# Refining a nanobody against the ATP synthase epsilon chain

The starting design is a 122-residue nanobody directed at the ATP synthase epsilon chain from Thermodesulfobacteriota. The structures here are computed rather than measured, so read every effect on binding as a prediction.

Target sequence: MPVELTIHQPSEIFLNDAAVKVKAESPAGCFTLLPRHIDMATALVPGILSYETPEGREVFVALIGGILVKQGNSVTVATQMAVEGPLGDLKNAVDVMIREEDDRDRKTRAAVARLEADFVRRFMEFRKNA

Starting nanobody: QVQLVETGGGLVQAGGSLRLSCAASGNISSDSRMGWYRQAPGKQRELVAAITSNGYTNYADSVQGRFTISRDNAKNAVYLQMNSLTPEDTAVYFCNARVYPDDSYGPGNNYWGQGTQVTVSS

Backbone model:
Amino acid sequence: MPVELTIHQPSEIFLNDAAVKVKAESPAGCFTLLPRHIDMATALVPGILSYETPEGREVFVALIGGILVKQGNSVTVATQMAVEGPLGDLKNAVDVMIREEDDRDRKTRAAVARLEADFVRRFMEFRKNA
Amino acid sequence: QVQLVETGGGLVQAGGSLRLSCAASGNISSDSRMGWYRQAPGKQRELVAAITSNGYTNYADSVQGRFTISRDNAKNAVYLQMNSLTPEDTAVYFCNARVYPDDSYGPGNNYWGQGTQVTVSS
């Protein structure tokens, strides 16, 4: 049975789709999430998330990082920015995201971490009420 | 370019039933996900039910067992049978289609209908 994949930006749903497989990258490395995987939560690093539809199509989404939560049949991603498109275009987008993060990282890492944590908390509250 | 037209909304008493229909212009049957979202005043839009071209269905917990989604790929249409309606089901219901180009692996496209009002009275 496919999972319901939802990707949120701060004020809107970026993407909602059925997925039989989700691949993403955490600080501990790349991982694959299947529908029968146990429930989990993890941070995501800037990079490309991909998923496979039930029809066998692979979809690519560039993320500036965020949080992924699997709860039952739901996989939810909260991110500051997401872009969907052909893989080649997304590699350039990820490169830009990484360069901008490096420029800010020395001075603002703690502030960014607090914003990400606040976003996840609000998102978890939203999910309980949806 | 896909246009979605909803029909079947209206006013119904609690415990009653409605059937929503959504017809799509253009070819969306071969590699698409169609479904229904709803938005009540002051609330965010939420998924109600969705169905893939391969027939996999997903339902919001709040409608499981009461609502049934189906699609007719030949007619480019999706249907939502809503039974045992309660006032909490009152909302504007939007048809949605997420369509992928044929053999392209480019981004999927989302299309939305204009919405149809469903009102469930006590």

Numbering runs sequentially along each chain and follows no antibody scheme.

The nanobody lies across several target strands and the adjoining loops, using all three of its complementarity-determining regions (CDRs). In CDR1, Asp31 pairs with the target's Arg57, and Arg33 with its Glu4. CDR2 gathers around the target's Pro54 and Glu55. CDR3 reaches from the target's Asp17 and Arg57 to the stretch from Glu84 to Pro86. Each mutant is built on the best design so far and compared with it.

## Salt bridges from CDR3 and CDR1

The mutant with leucine in place of the nanobody's Arg98 is predicted to be a weaker binder than the starting design. This CDR3 arginine packs on the target's Leu15 and Asp17 and forms salt bridges with Asp17 and Glu84. With leucine, no reliable binding pose emerges, probably because a hydrocarbon side chain cannot pair with those acids.

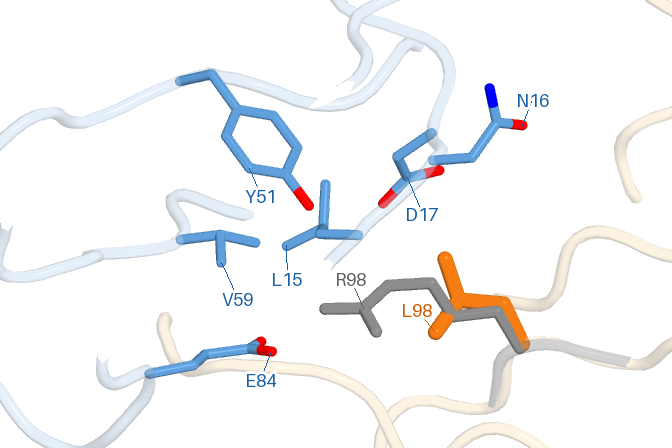
Leucine (orange) in place of Arg98 (gray), overlaid on the earlier pose, with target residues including Asp17 and Glu84 in blue. The close-ups each come from a single predicted structure, whose polar contacts are dashed; the text goes by what most predictions agree on, which may be fewer bonds.

For glutamate in place of Asp31 in CDR1, the prediction is essentially no change. The longer acid keeps the packing and salt bridge with the target's Arg57 and no longer sits close to the like charge of Glu55. That relief brings no evident benefit, and aspartate stays.

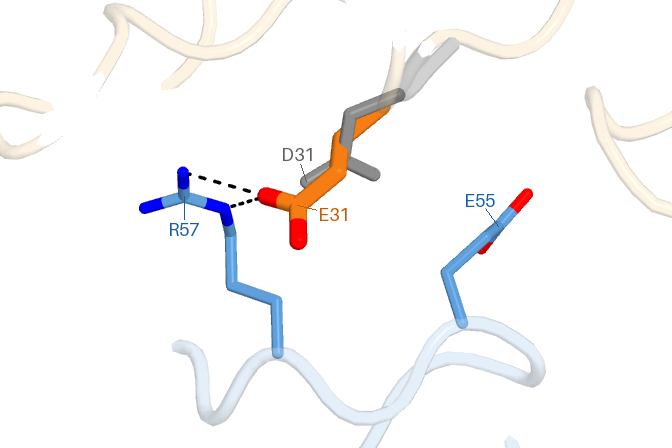
Glutamate in place of Asp31, with the target's Glu55 and Arg57.

## The CDR2 turn and the CDR3 backbone

With alanine in place of Ser53 and threonine in place of Asn54, the modelled interface is likely better than the starting one. Both CDR2 positions keep their backbone hydrogen bonds to the target's Glu55. Alanine trades serine's additional hydrogen bond for packing, while threonine gains a hydrogen bond to Glu55 and gives up asparagine's bond to the Pro54 backbone.

Elsewhere, the nanobody's Asp31 now packs on Glu55, and its Tyr100 loses a hydrogen bond to the target's Tyr51. A snugger fit around Glu55 may account for the gain, but neither change can be credited alone. Both are carried forward.

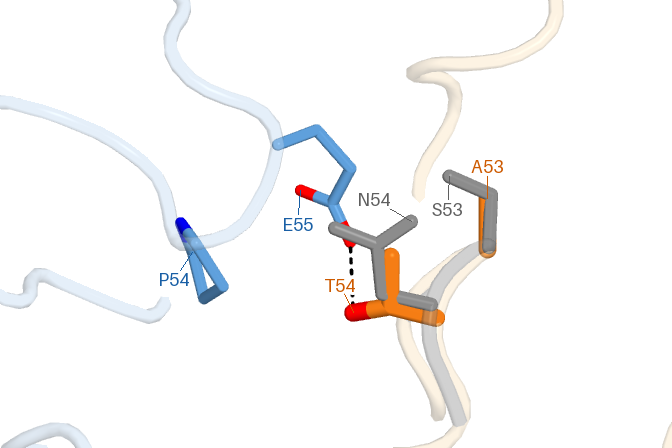
Alanine in place of Ser53 and threonine in place of Asn54, with the target's Pro54 and Glu55.

With alanine in place of Gly108 in CDR3, predicted affinity goes up. Either residue makes the same backbone hydrogen bond to the target's Glu84, so the contacts do not explain the gain. Alanine allows fewer backbone conformations than glycine and may steady the loop. This mutant becomes the best design so far.

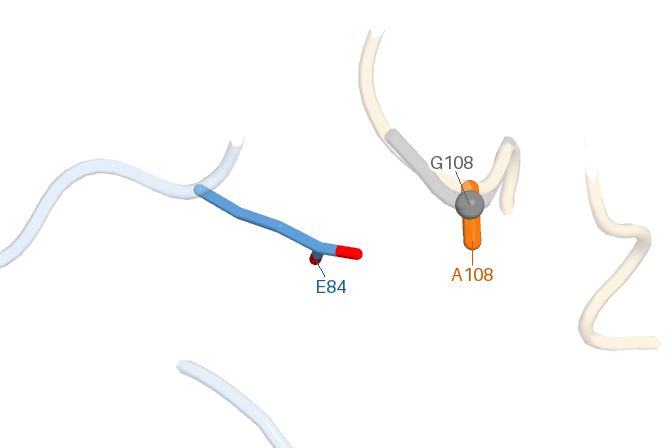
Alanine in place of Gly108, with the target's Glu84.

## The flank of CDR2 and the length of CDR3

Aspartate in place of Tyr56, together with phenylalanine in place of Asp102, has a strongly unfavorable predicted effect. Tyr56 in CDR2 rests on the target's Met1, Pro2 and Pro54, whereas Asp102 in CDR3 only grazes Arg57. The mutant has no dependable pose. A small acid is plausibly a poor substitute for a ring against that nonpolar patch, though the phenylalanine may also contribute.

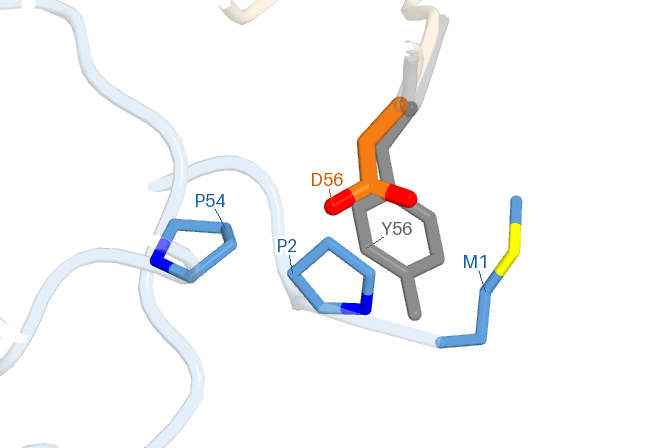
Aspartate in place of Tyr56, overlaid on the earlier pose, with the target's Met1, Pro2 and Pro54.

The mutant with isoleucine in place of Asn58 and glutamate in place of Gly106 is predicted to bind far more weakly than the best design so far. Asn58 in CDR2 packs on the target's Glu4, and Gly106 in CDR3 brushes Pro86. After the changes, the placement of the nanobody is uncertain. Isoleucine may sit badly beside an acid, or the loop may need its glycine; this pair cannot separate the two.

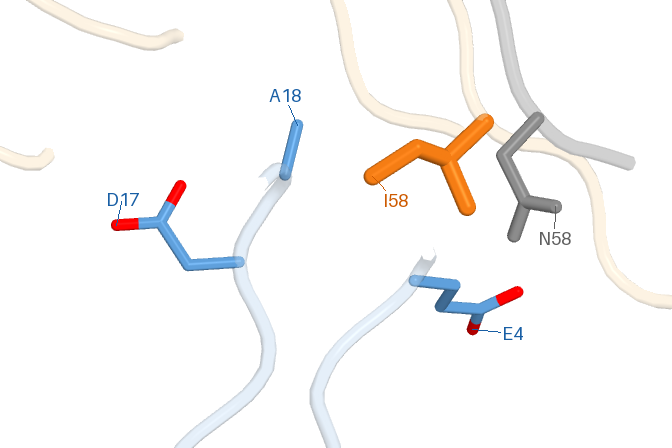
Isoleucine in place of Asn58, with the target's Glu4, Asp17 and Ala18.

The prediction for tyrosine in place of Asn109 is a large loss. This CDR3 asparagine has no consistent contact with the target, yet the mutant lacks a convincing pose. Lost contacts cannot explain this, and the bulky ring may instead disturb the shape of the loop.

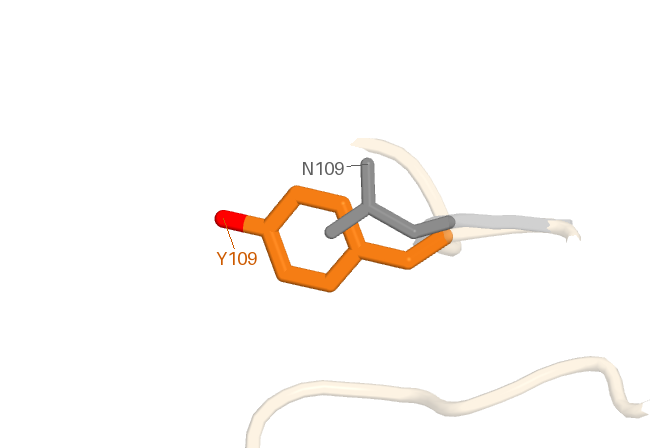
Tyrosine in place of Asn109, overlaid on the earlier pose, with no target residue near enough to draw.

With arginine in place of Tyr100, the modelled interface is likely far worse than that of the best design so far. This CDR3 tyrosine hydrogen-bonds to the target's Asp17 and packs on Arg57 and Val59. Arginine yields no trustworthy pose. Although it could in principle pair with Asp17, it removes the ring and brings positive charge toward Arg57, which probably costs more.

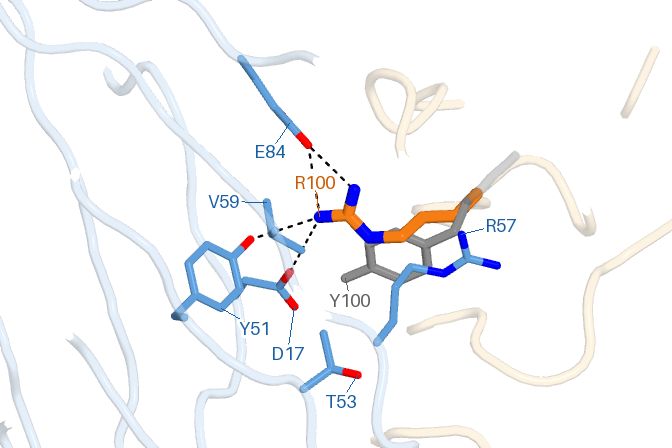
Arginine in place of Tyr100, with target residues including Asp17, Arg57 and Val59.

With tryptophan in place of Arg98 and aspartate in place of Gly106, expected affinity falls sharply. At this stage Arg98 bridges the target's Asp17 and Glu84, packs on Leu15 and hydrogen-bonds to Tyr51, while Gly106 just touches Pro86. No clear pose remains. Losing the salt bridges is a likely cause, as with leucine, but the aspartate could share responsibility.

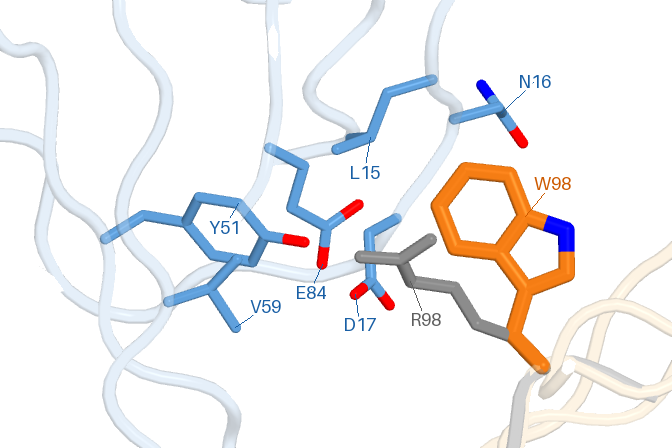
Tryptophan in place of Arg98, overlaid on the earlier pose, with target residues including Asp17, Tyr51 and Glu84.

## Around the target's Glu55, Glu4 and Asp17

Lysine in place of Thr54 in CDR2 has a favorable predicted effect. It keeps the packing and backbone hydrogen bond with the target's Glu55 but drops threonine's other hydrogen bond to it. It also packs on Pro54 and restores the bond to that residue's backbone. The wider packing and a positive charge near Glu55 may both help, although no salt bridge appears.

Farther off, the nanobody's Gln44 gains a hydrogen bond to the backbone of the target's Ser11, and Arg33 loses one to Asn16 while still bonding to its backbone. The lysine is carried forward.

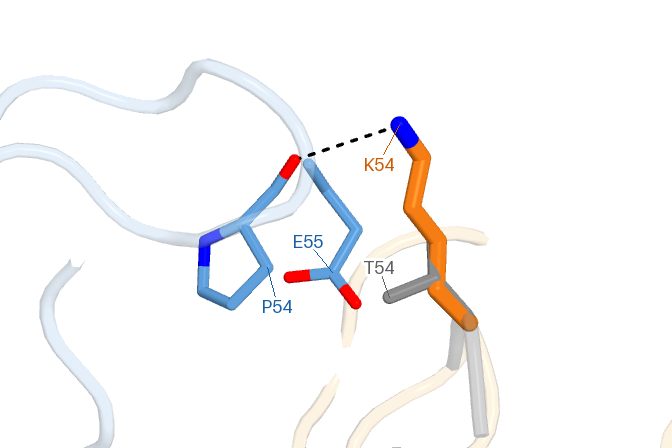
Lysine in place of Thr54, with the target's Pro54 and Glu55.

The mutant with threonine in place of Arg33 is predicted to be a much weaker binder. This CDR1 arginine forms a salt bridge with the target's Glu4, hydrogen-bonds to the Asn16 backbone and packs on Asp17. Threonine gives no reliable pose, presumably because it has neither the reach nor the charge for this role.

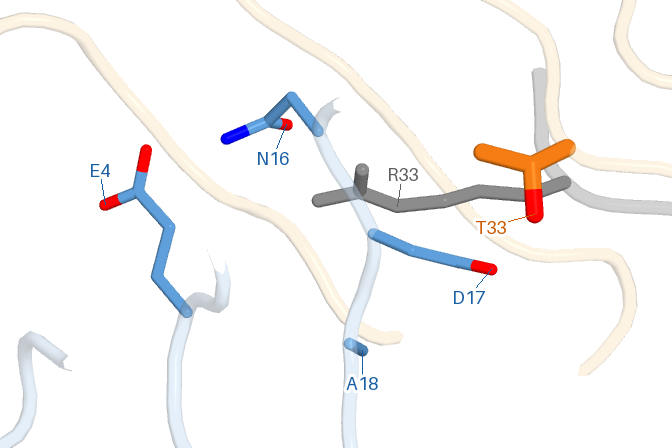
Threonine in place of Arg33, with the target's Glu4, Asn16, Asp17 and Ala18.

For methionine in place of Thr52 in CDR2, the prediction is a heavy loss. Threonine hydrogen-bonds to the target's Glu55, and the mutant cannot be placed with confidence. Methionine lacks the hydroxyl, and its longer side chain may crowd the site.

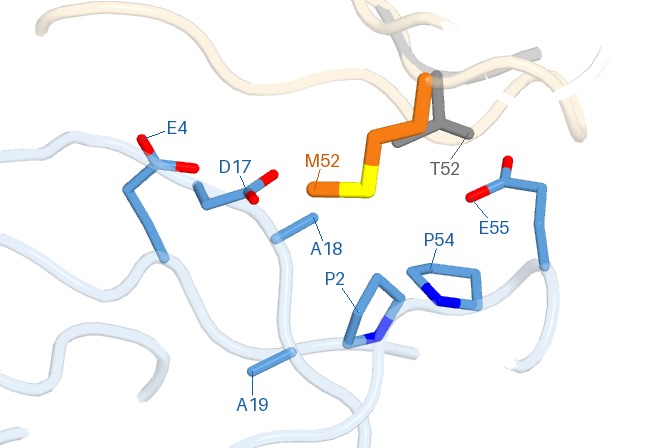
Methionine in place of Thr52, overlaid on the earlier pose, with target residues including Pro54 and Glu55.

With tryptophan in place of Arg33, the computed interface is likely far worse than that of the best design so far. No credible pose remains to preserve arginine's contacts with the target's Glu4, Asn16 and Asp17. Since a small and a large neutral residue both fare badly, arginine's charge and flexible reach probably matter more than bulk.

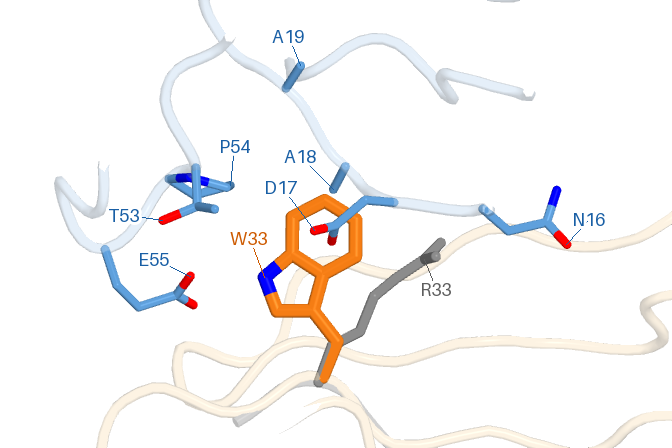
Tryptophan in place of Arg33, overlaid on the earlier pose, with target residues including Asn16 and Asp17.

With valine in place of Arg98, predicted affinity drops steeply. Valine cannot reproduce the salt bridges to the target's Asp17 and Glu84 or the hydrogen bond to Tyr51, and the pose becomes uncertain. Every mutant with a nonpolar residue here has lost ground, which suggests that this site calls for positive charge.

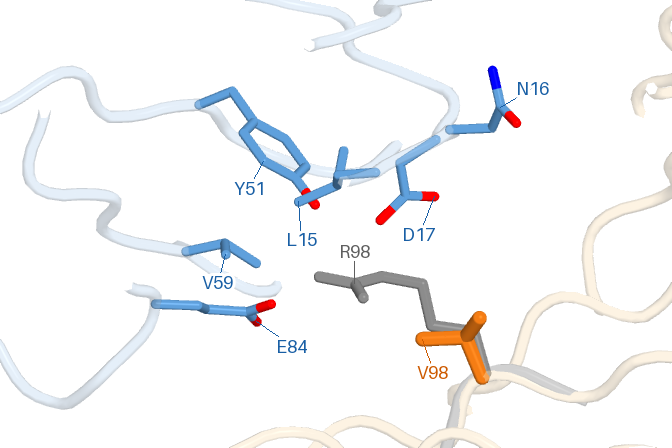
Valine in place of Arg98, overlaid on the earlier pose, with target residues including Leu15, Asp17 and Glu84.

## Beside the target's Arg57 and Pro86

Lysine in place of Asp31, combined with leucine in place of Tyr105, has a strongly unfavorable predicted effect. Asp31 packs on the target's Glu55 and pairs with Arg57. Tyr105 in CDR3, which lay on Arg57 at the start, now only skims Pro86. The mutant has no dependable pose. Reversing the charge opposite Arg57 is a plausible cause, especially as glutamate was tolerated, but the leucine is not tested alone.

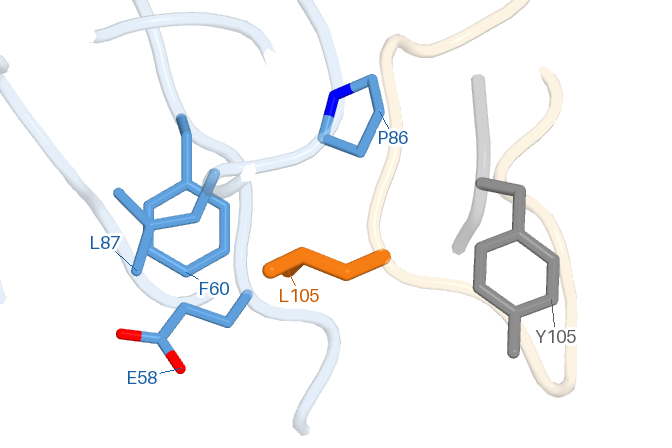
Leucine in place of Tyr105, overlaid on the earlier pose, with the target's Glu58, Phe60, Pro86 and Leu87.

The mutant with serine in place of Gly106 is predicted to bind more weakly than the best design so far. Both residues make only glancing contact with the target's Pro86, and the nanobody's Arg33 even regains a hydrogen bond to Asn16, so the contacts do not explain the decline. CDR3 may need a backbone shape that favors glycine, which would also fit the paired mutants with acids here. Glycine stays.

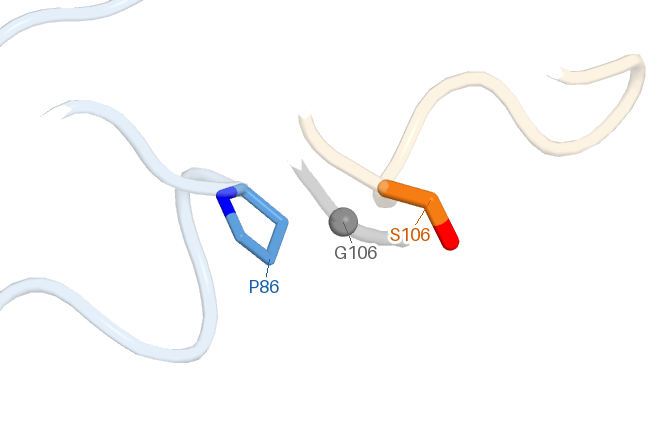
Serine in place of Gly106, with the target's Pro86.

The prediction for threonine in place of Tyr105 is a gain. Threonine brushes the target's Pro86 as lightly as tyrosine does, so no new contact accounts for it. A smaller polar side chain may suit a position where the ring has little target surface to rest on. The change is kept.

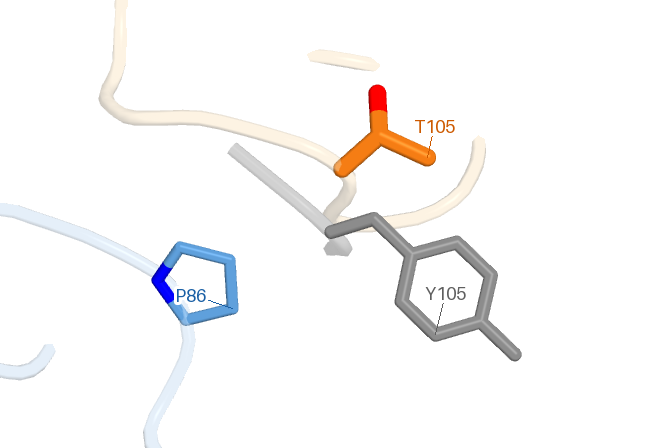
Threonine in place of Tyr105, with the target's Pro86.

## The resulting interface

The best design overall carries alanine in place of Ser53, lysine in place of Asn54, threonine in place of Tyr105 and alanine in place of Gly108. It is predicted to bind far better than the starting design, with a confidently modelled interface.

Final nanobody: QVQLVETGGGLVQAGGSLRLSCAASGNISSDSRMGWYRQAPGKQRELVAAITAKGYTNYADSVQGRFTISRDNAKNAVYLQMNSLTPEDTAVYFCNARVYPDDSTGPANNYWGQGTQVTVSS

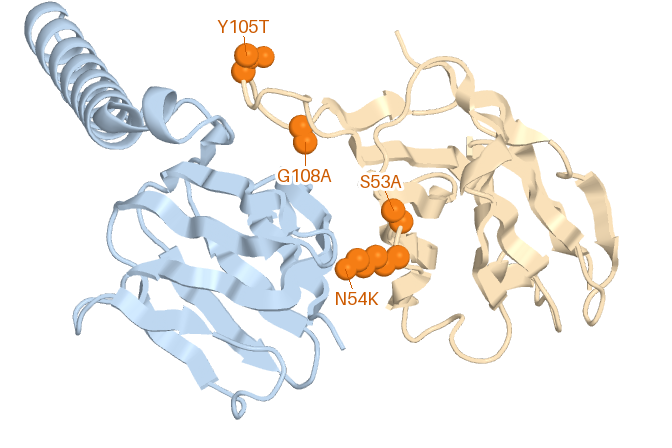
The final complex, with the target in pale blue, the nanobody in pale orange and the side chains that differ from the start as orange spheres.

The predictions favor a binder that complements this target's charges. On the nanobody, that means arginine at 33 for the target's Glu4, arginine at 98 for its Asp17 and Glu84, and an acid at 31 for its Arg57. Tyrosine at 100 supplies both a hydrogen bond to Asp17 and a ring against Thr53, Arg57 and Val59.

Around the target's Pro54 and Glu55, the favored CDR2 has a small hydroxyl-bearing residue at 52, alanine at 53 and lysine at 54. Tyr56 and Asn58 are sensible to keep, though each was changed only as part of a pair. Near the target's Glu84 to Pro86, the predictions favor compact CDR3 residues: threonine at 105, glycine at 106 and alanine at 108.

They argue against neutral replacements for either arginine, methionine at 52, arginine at 100 and tyrosine at 109, and more tentatively against a positive charge at 31. They also caution against assuming that a loop residue with little target contact is free to change.